# Reading a minibinder interface with a Methanoregula protein tyrosine phosphatase

Target phosphatase: MRADTKNQTVIFVCSFNSVRSPIAEGFLREKGAGKYSVCSAGIAPIRVRPGAIRVMQEINIDISGHTPASLYQYRNQEYDYVVTLCDNVRTTAQEVLQGGDRFIHRNFVSPQEIGKPPDETLADYRRVRDEIGLWIEEIFPQPGQDFPKGTGINSPDRATTQQRTYGPP

Starting 67-residue minibinder: MTEVEEKVEFAQSFYRGAKTKQQLEELEYDLRSIMTDPAEDLTPDNPNYQALEKTLNKTLAALKAMQ

Backbone model:
């Protein structure tokens, strides 16, 4: 890392570090183009769920190497962004990471698995993946393309009619 | 406090604060994941396993009451 260049640091926090925060980490790590240093944590971290791994693989993002991490192991570290993904961790993350520059919060409902057929379960994992992916794009917008089309300044912005999606149609 | 004891305490707090079926279903899944994870090295005679199992039983009873 060059001394005059610094990636912005982002930590994603959820309860168990098993679905929502690994998914968010995967999106920003993949899409950040070297602009962000990203990690994730939980208050009671457990291994990443196979359903989360699978739906991220569908969009060519590999989170299978994710190692569960406790929020408390980061207690003395500062982050440019502390991003909480469920309501019940918001206050704790703010207390543990008091030195964070920005605290951003949105609650995502965890996917439902118990008592459901496998295809409904998978669809619910795709729902939360897509919700998180769209939100990450909103709060951490990608840089413009390396290669503008060369159209005039102030071209109608309606040219982006396709919505970016992070899963199969 | 050990890492597994932190997980036990968080699960108990999660249960006490849970207000929706979705929260309790999430907790059930994650309790079962902790209790069966070989990396946690938990057996039924371990006090931490027993504490997780007690929380799981409370969670299951709460879910049944919502049916």
């Amino acid at each position: 890392m060059r001394a005059d260049t610094k990636n912005q640091t982002v930590i994603f926090v959820c309860s168990f570090n098993s679905v929502r925060s690994p998914i968010a980490e995967g999106f920003l790590r993949e899409k950040g183009a070297g602009k962000y240093s990203v990690c994730s944590a939980g208050i009671a971290p457990i291994r990443v769920r196979p359903g989360a791994i699978r739906v991220m693989q569908e969009i060519n993002i590999d989170i299978s190497g994710h190692t569960p991490a406790s929020l408390y192991q980061y207690r003395n570290q500062e982050y440019d962004y502390v991003v909480t993904l469920c309501d019940n961790v918001r206050t704790t993350a703010q207390e543990v990471l008091q030195g964070g520059d920005r605290f951003i919060h949105r609650n995502f409902v965890s996917p439902q698995e118990i008592g459901k057929p496998p295809d409904e379960t998978l669809a619910d994992y795709r729902r939360v993946r897509d919700e998180i992916g769209l939100w990450i794009e909103e709060i951490f917008p990608q840089p413009g393309q390396d290669f503008p089309k060369g159209t005039g300044i102030n071209s109608p912005d309606r040219a982006t009619t396709q919505q970016r999606t992070y899963g199969p149609p | 406090m050990t890492e597994v004891e932190e997980k036990v305490e968080f699960a108990q707090s999660f249960y006490r604060g849970a207000k929706t079926k979705q929260q309790l279903e999430e907790l059930e899944y994650d309790l079962r994941s902790i209790m069966t994870d070989p990396a946690e090295d938990l057996t039924p005679d371990n006090p931490n396993y027993q504490a997780l199992e007690k929380t799981l039983n409370k969670t299951l009873a709460a879910l049944k009451a919502m049916q």

The site on the target consisted mostly of loops. It offered nonpolar surface at Phe16, Ile43 through Ile46, and Ile114, along with positive charge at Arg20, Arg47 and Arg49. The binder's first helix presented Lys7, Phe10 and Phe14, while its second helix and the following loop supplied Tyr29 and several acidic residues.

All structures and binding effects here were computed from modelled interfaces, not measured. Each design swapped binder residues in the parent sequence, meaning the best sequence at that point, and was compared with it.

## Design 1

Phe14→His in the first helix greatly reduced predicted binding. The phenylalanine had rested against target Phe16 and Asn88, and the variant could not be placed reliably on the target. A smaller, more polar ring was probably a poor partner for target Phe16.

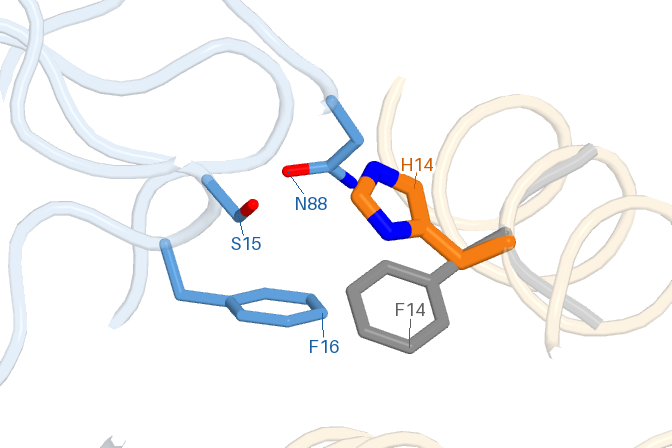
Phe14→His overlaid on the parent's pose near target Ser15, Phe16 and Asn88, with the old side chain gray, the new one orange and target residues blue. Each close-up shows one of several predicted models, with close polar atoms joined by dashes; some don't hold up in repeat predictions, and the text doesn't count them.

## Design 2

With Ser33→Tyr in the second helix, predicted binding was essentially unchanged. Serine had only grazed target Ile46, whereas tyrosine lay against Ile46 and Arg47 and hydrogen-bonded to the backbone of Arg47 and Val48. The added contacts brought no evident benefit, and serine stayed.

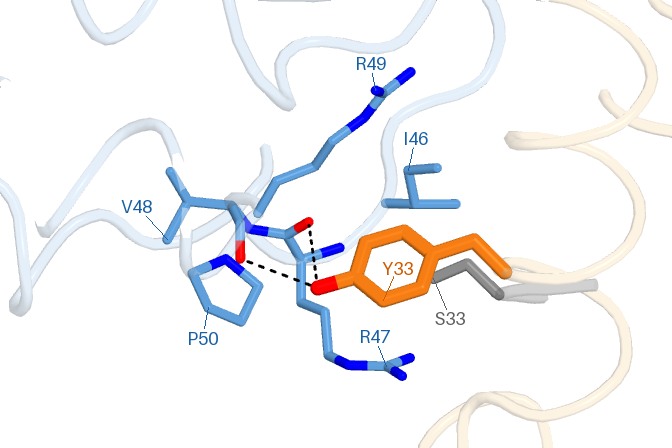
Ser33→Tyr beside target Ile46, Arg47 and Val48.

## Design 3

Glu26→Lys + Tyr29→Gln was expected to reduce affinity sharply. Binder Glu26 had formed a salt bridge with target Arg20 and touched Phe16 and Ser110, while binder Tyr29 had met target Arg49, Glu113 and Ile114. No dependable bound arrangement emerged. Placing a positive charge near an arginine and removing a broad ring could both have contributed.

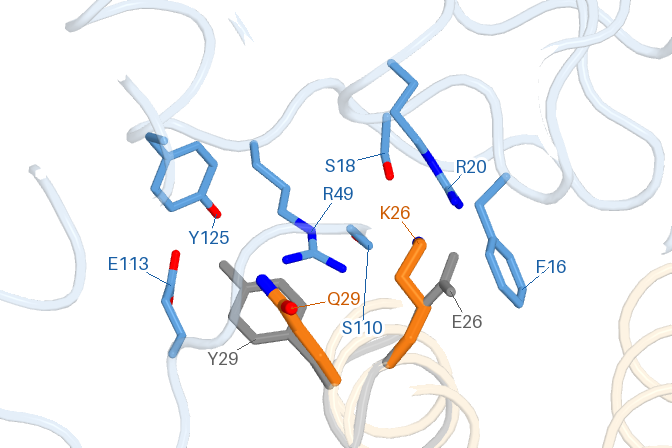
Glu26→Lys + Tyr29→Gln overlaid on the parent's pose near target Phe16, Arg20, Arg49 and Glu113.

## Design 4

Lys7→Met reduced predicted binding. Lysine had lain along target Ala44 and Pro45 and hydrogen-bonded to the Pro45 backbone. Methionine kept only the Ala44 contact, suggesting that lysine's amino group, which can donate to a backbone carbonyl, helped hold the first helix in place.

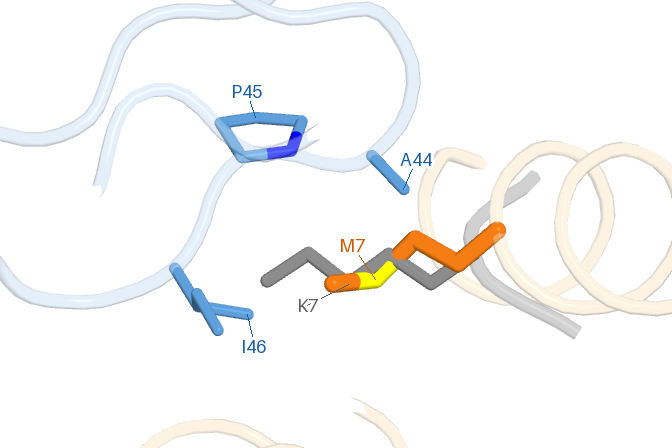
Lys7→Met beside target Ala44, Pro45 and Ile46.

## Design 5

Leu27→Ile in the second helix caused a large reduction in predicted binding. Leucine had made only glancing contact with target Phe16, so its contacts did not explain why the variant lacked a reliable placement. Isoleucine branches closer to the backbone and may have disturbed the binder's own packing.

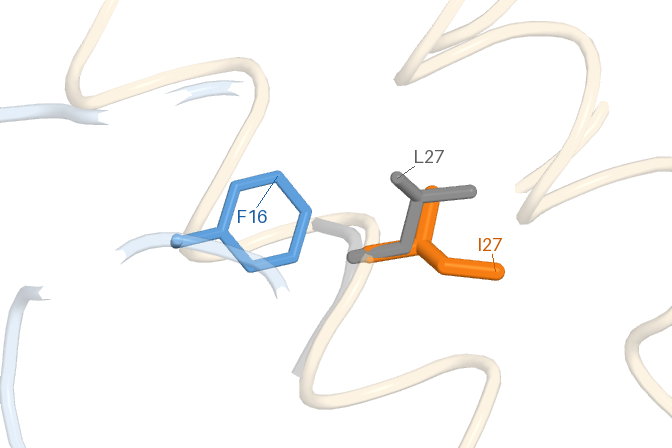
Leu27→Ile overlaid on the parent's pose near target Phe16.

## Design 6

Glu6→Arg improved predicted binding and entered the parent sequence. At this first-helix position, glutamate had scarcely reached target Tyr72, but arginine settled against it. Its longer side chain and flat guanidinium group suit an aromatic neighbour, which plausibly explained the gain.

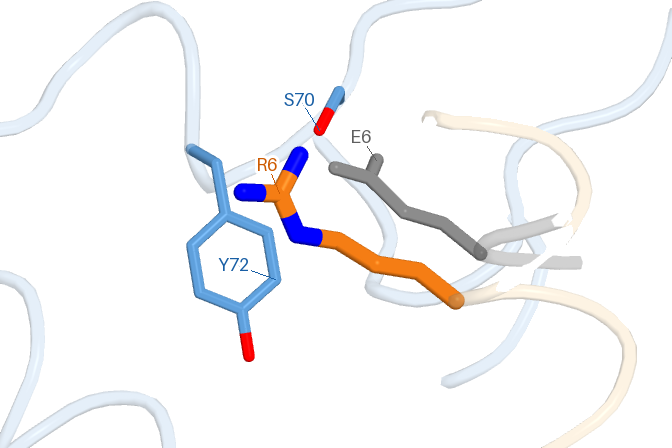
Glu6→Arg beside target Ser70 and Tyr72.

## Design 7

Glu25→Gly in the second helix was expected to enhance affinity and was carried forward. The position lost most of its contact with target Gln112, but the backbone of binder Gln22 gained a hydrogen bond to that residue. Removing the side chain may have let the helix and the target loop fit together more comfortably.

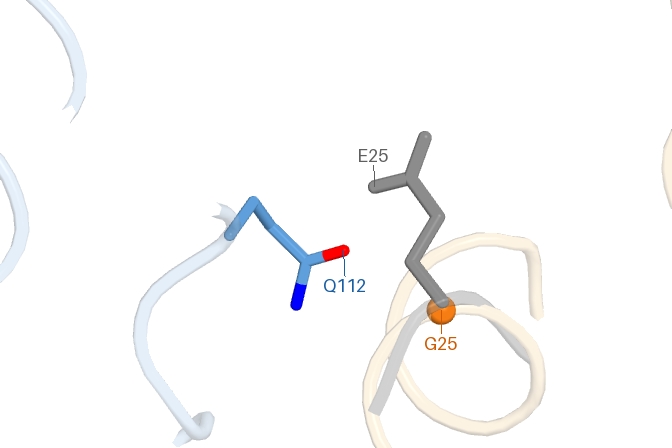
Glu25→Gly beside target Gln112.

## Design 8

Gln22→Ala + Asp30→Gly improved predicted binding, and both swaps joined the parent sequence. Alanine gave up packing against target Val109 and Gln112 but kept the backbone hydrogen bond. Glycine lost aspartate's salt bridge to target Arg49 and only brushed Phe16 and Ile46.

Meanwhile, binder Tyr29 and Ser33 settled onto target Ile46, and Tyr29 left target Glu113. Closer packing around Ile46 may have outweighed the salt bridge, although neither swap could be credited alone.

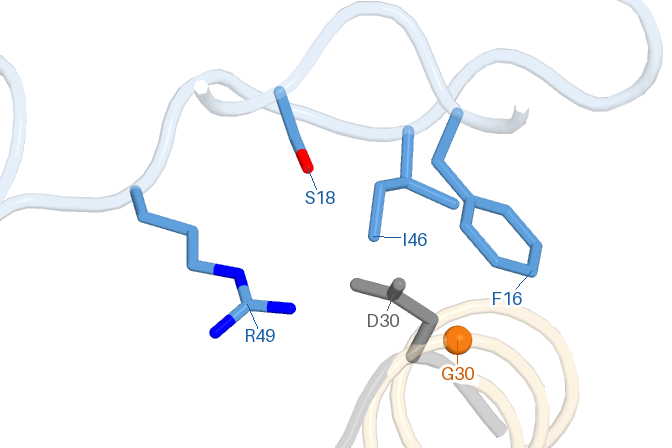
Asp30→Gly beside target Phe16, Ile46 and Arg49.

## Design 9

Phe10→Tyr left predicted binding about the same and was not kept. Phenylalanine had nestled among target Ser15, Phe16, Ile43, Ala44 and Val89. Tyrosine added hydrogen bonds to target Ser15 and Asn88 but lost packing against Phe16 and Val89, apparently an even trade of nonpolar for polar contact.

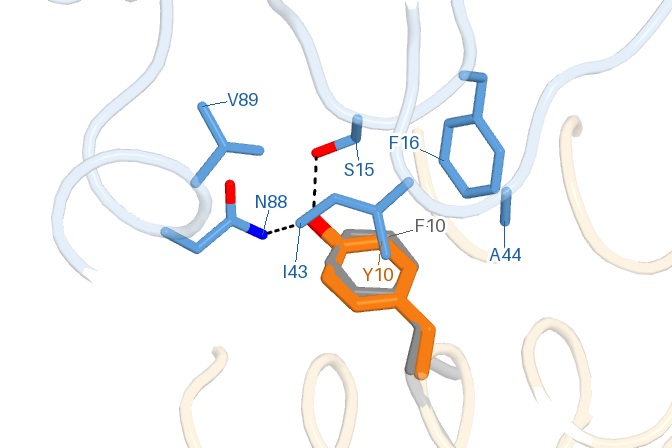
Phe10→Tyr among target Ser15, Phe16, Ile43, Ala44, Asn88 and Val89.

## Design 10

After Glu28→Asp, predicted binding was effectively unchanged. Both acidic side chains reached target Ile114 from the second helix, so glutamate's extra length seemed unnecessary for that contact. The parent sequence stayed as it was.

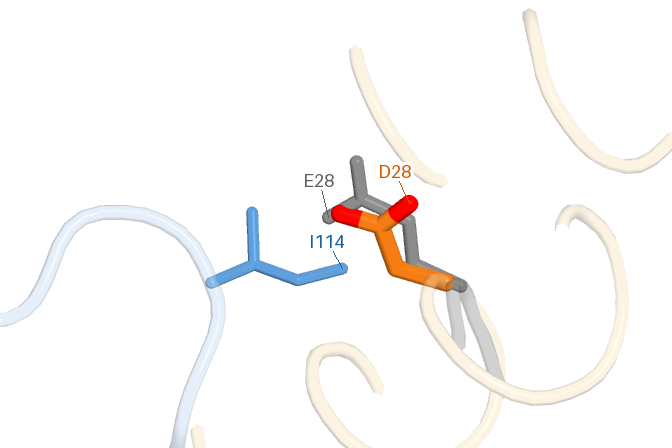
Glu28→Asp beside target Ile114.

## Design 11

Lys19→Asp + Ser33→Ala made no appreciable difference to predicted binding. Binder position 19, in a loop, had no lasting target contact with either charge, and alanine met target Ile46 as serine had. Binder Asp37 lost its salt bridge to target Arg47 without an evident net cost. Neither swap was retained.

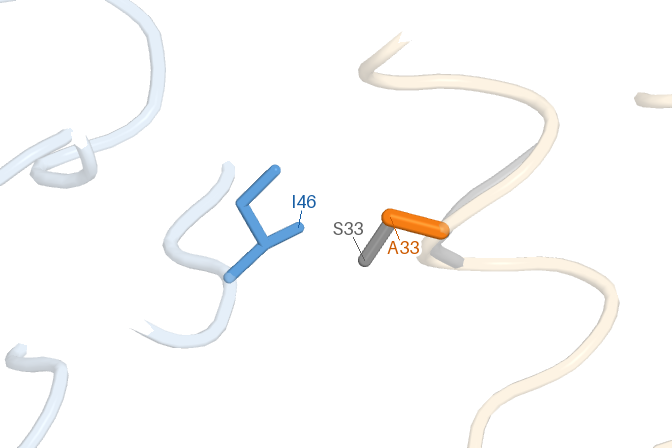
Ser33→Ala beside target Ile46.

## Design 12

Glu26→Pro was expected to reduce affinity. Proline still touched target Ser110 but lost the Phe16 contact and the Arg20 salt bridge. Elsewhere, binder Phe14 parted from target Asn88, and binder Asp37 lost its bridge to target Arg47. Besides removing a charge, proline may have distorted the second helix, since it lacks the backbone hydrogen needed for helical bonding.

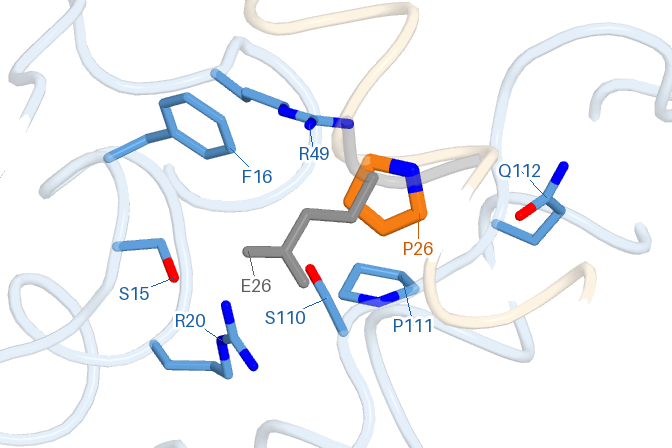
Glu26→Pro beside target Phe16, Arg20 and Ser110.

## Design 13

With Glu3→Arg, predicted binding remained roughly unchanged. Glutamate had hydrogen-bonded to target Ser70, while arginine found no consistent partner. That bond near the binder's amino terminus therefore seemed to contribute little, perhaps because water could replace it. Glutamate stayed.

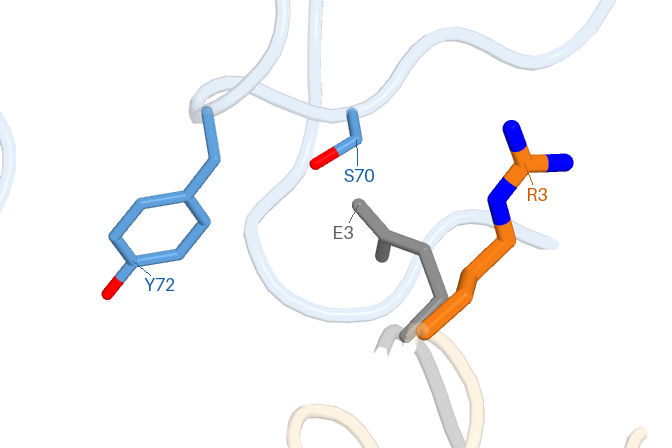
Glu3→Arg near target Ser70 and Tyr72.

## Design 14

Phe14→Tyr left expected affinity about the same and was not adopted. Tyrosine preserved the contacts with target Phe16 and Asn88. Together with the histidine result, this suggested that the position favored a six-membered aromatic ring and had room for a hydroxyl.

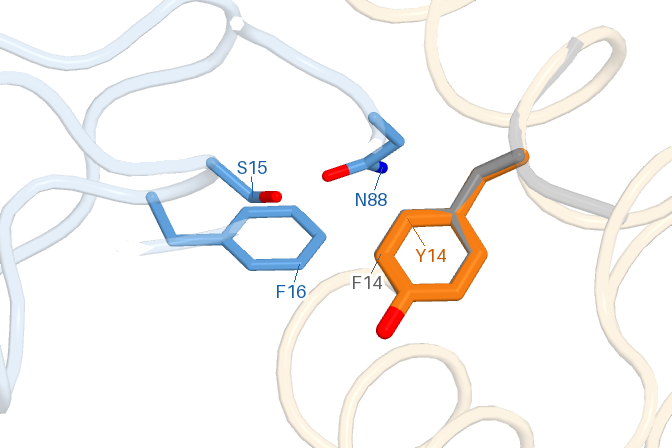
Phe14→Tyr beside target Ser15, Phe16 and Asn88.

## Design 15

Glu26→Val + Tyr29→Thr reduced predicted binding. Valine stayed against target Phe16 and Ser110 but could not form the salt bridge to Arg20. Threonine retained target Arg49 while losing Ile46 and Ile114, and the backbone of binder Ala22 lost its hydrogen bond to target Gln112. The missing charge and the missing ring were both plausible causes.

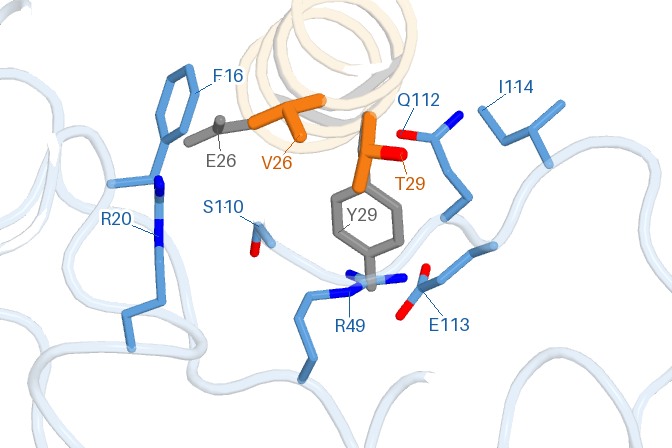
Glu26→Val + Tyr29→Thr near target Phe16, Arg20, Arg49, Ser110 and Ile114.

## Design 16

Glu26→Val alone also reduced predicted binding. Valine touched only target Phe16, without the Ser110 contact or the Arg20 salt bridge. Because binder Tyr29 was still present, replacing Glu26 was enough to incur a penalty. The lost pairing with target Arg20 offered an explanation that also fitted proline and lysine.

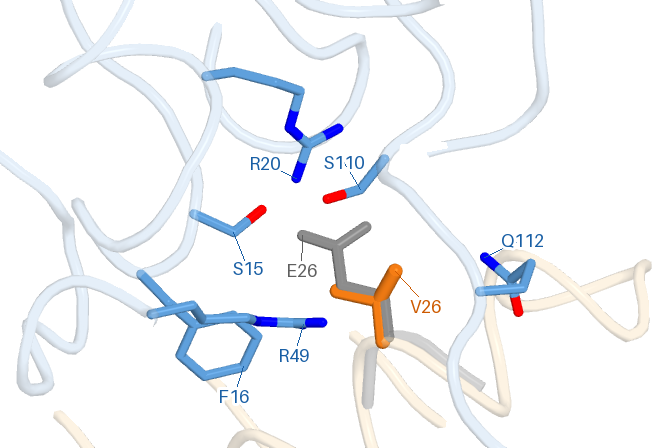
Glu26→Val beside target Phe16, Arg20 and Ser110.

## Design 17

Ala22→Asn left predicted binding essentially unchanged. In place of alanine's backbone hydrogen bond to target Gln112, asparagine leaned against Val109 and Gln112 and bonded to the Ser110 backbone. These arrangements at the start of the second helix appeared comparable, and alanine remained.

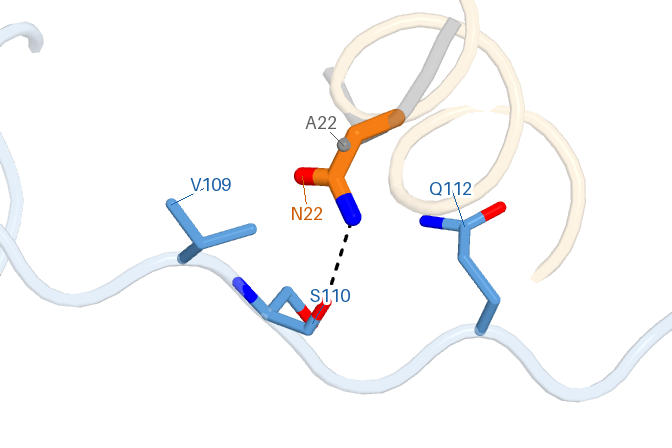
Ala22→Asn beside target Val109, Ser110 and Gln112.

## Design 18

Phe10→Leu + Tyr29→Gln was expected to reduce affinity greatly. Leucine kept most of phenylalanine's neighbours but lost target Val89. Glutamine met target Arg49 and Glu113, leaving Ile46 and Ile114. Binder Phe14 gained contact with target Ser15, while binder Asp37 lost its bridge to target Arg47. Poorer coverage of nonpolar surface probably mattered, but the cost could not be divided between the swaps.

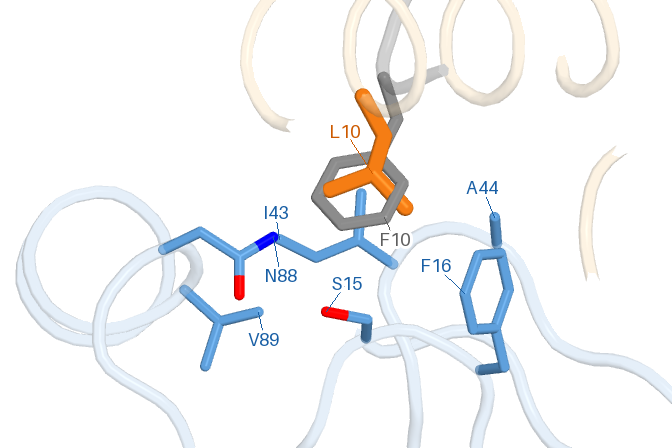
Phe10→Leu among target Ser15, Phe16, Ile43, Ala44 and Val89.

## Design 19

After Ser33→Ile, predicted binding was about the same, so serine stayed. Isoleucine maintained contact with target Ile46 and extended to Arg47. As with tyrosine and alanine, changing size or polarity here seemed to matter little.

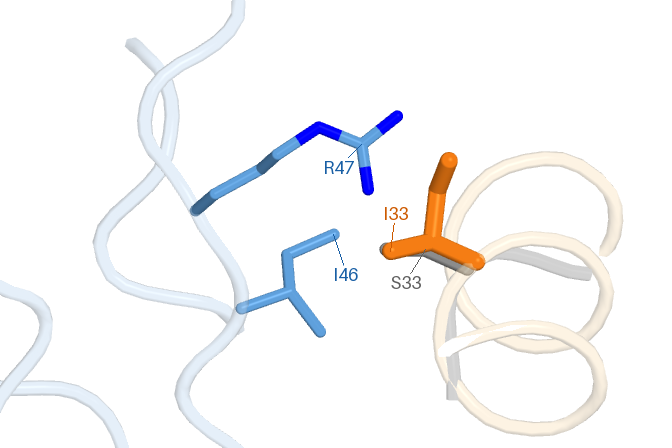
Ser33→Ile beside target Ile46 and Arg47.

## The final sequence and what this target wants

Design 8 was the best overall, carrying Glu6→Arg + Gln22→Ala + Glu25→Gly + Asp30→Gly. Its predicted binding was greatly improved over the start, and its interface was modelled with confidence.

Final binder: MTEVERKVEFAQSFYRGAKTKAQLGELEYGLRSIMTDPAEDLTPDNPNYQALEKTLNKTLAALKAMQ

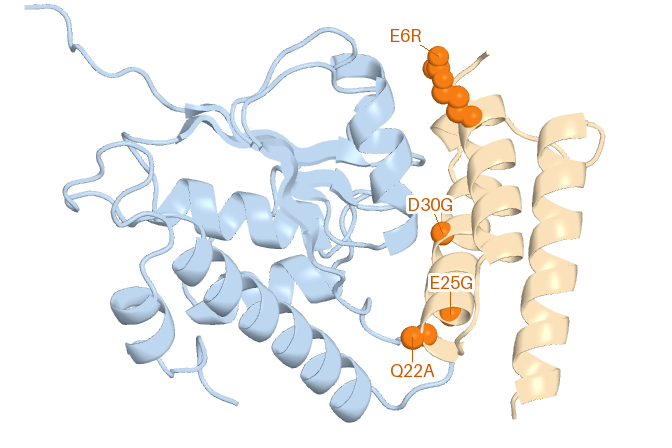
The final complex, with the target pale blue, the binder pale orange and side chains that differ from the start shown as orange spheres.

On the binder's first helix, the predictions favored arginine at position 6 against target Tyr72, despite the like charge of nearby target Arg75, and lysine at 7 bonding to the backbone of target Pro45. Phenylalanine or tyrosine suited binder positions 10 and 14, around target Ser15, Phe16 and Asn88.

On the second helix, they favored glutamate at 26 facing target Arg20, leucine at 27, and probably tyrosine at 29 spanning target Ile46, Arg49 and Ile114, although that tyrosine was never swapped alone. Glycine helped at binder position 25, as did the combination of alanine at 22 and glycine at 30. Binder positions 3, 19, 28 and 33 tolerated the alternatives tried.

The predictions argued against histidine at binder position 14, methionine at 7, isoleucine at 27, loss of the acid at 26, and removal of the rings at 10 and 29 together. Overall, they favored aromatic packing and a well-placed salt bridge, with small residues nearby that may leave room for the target's loops.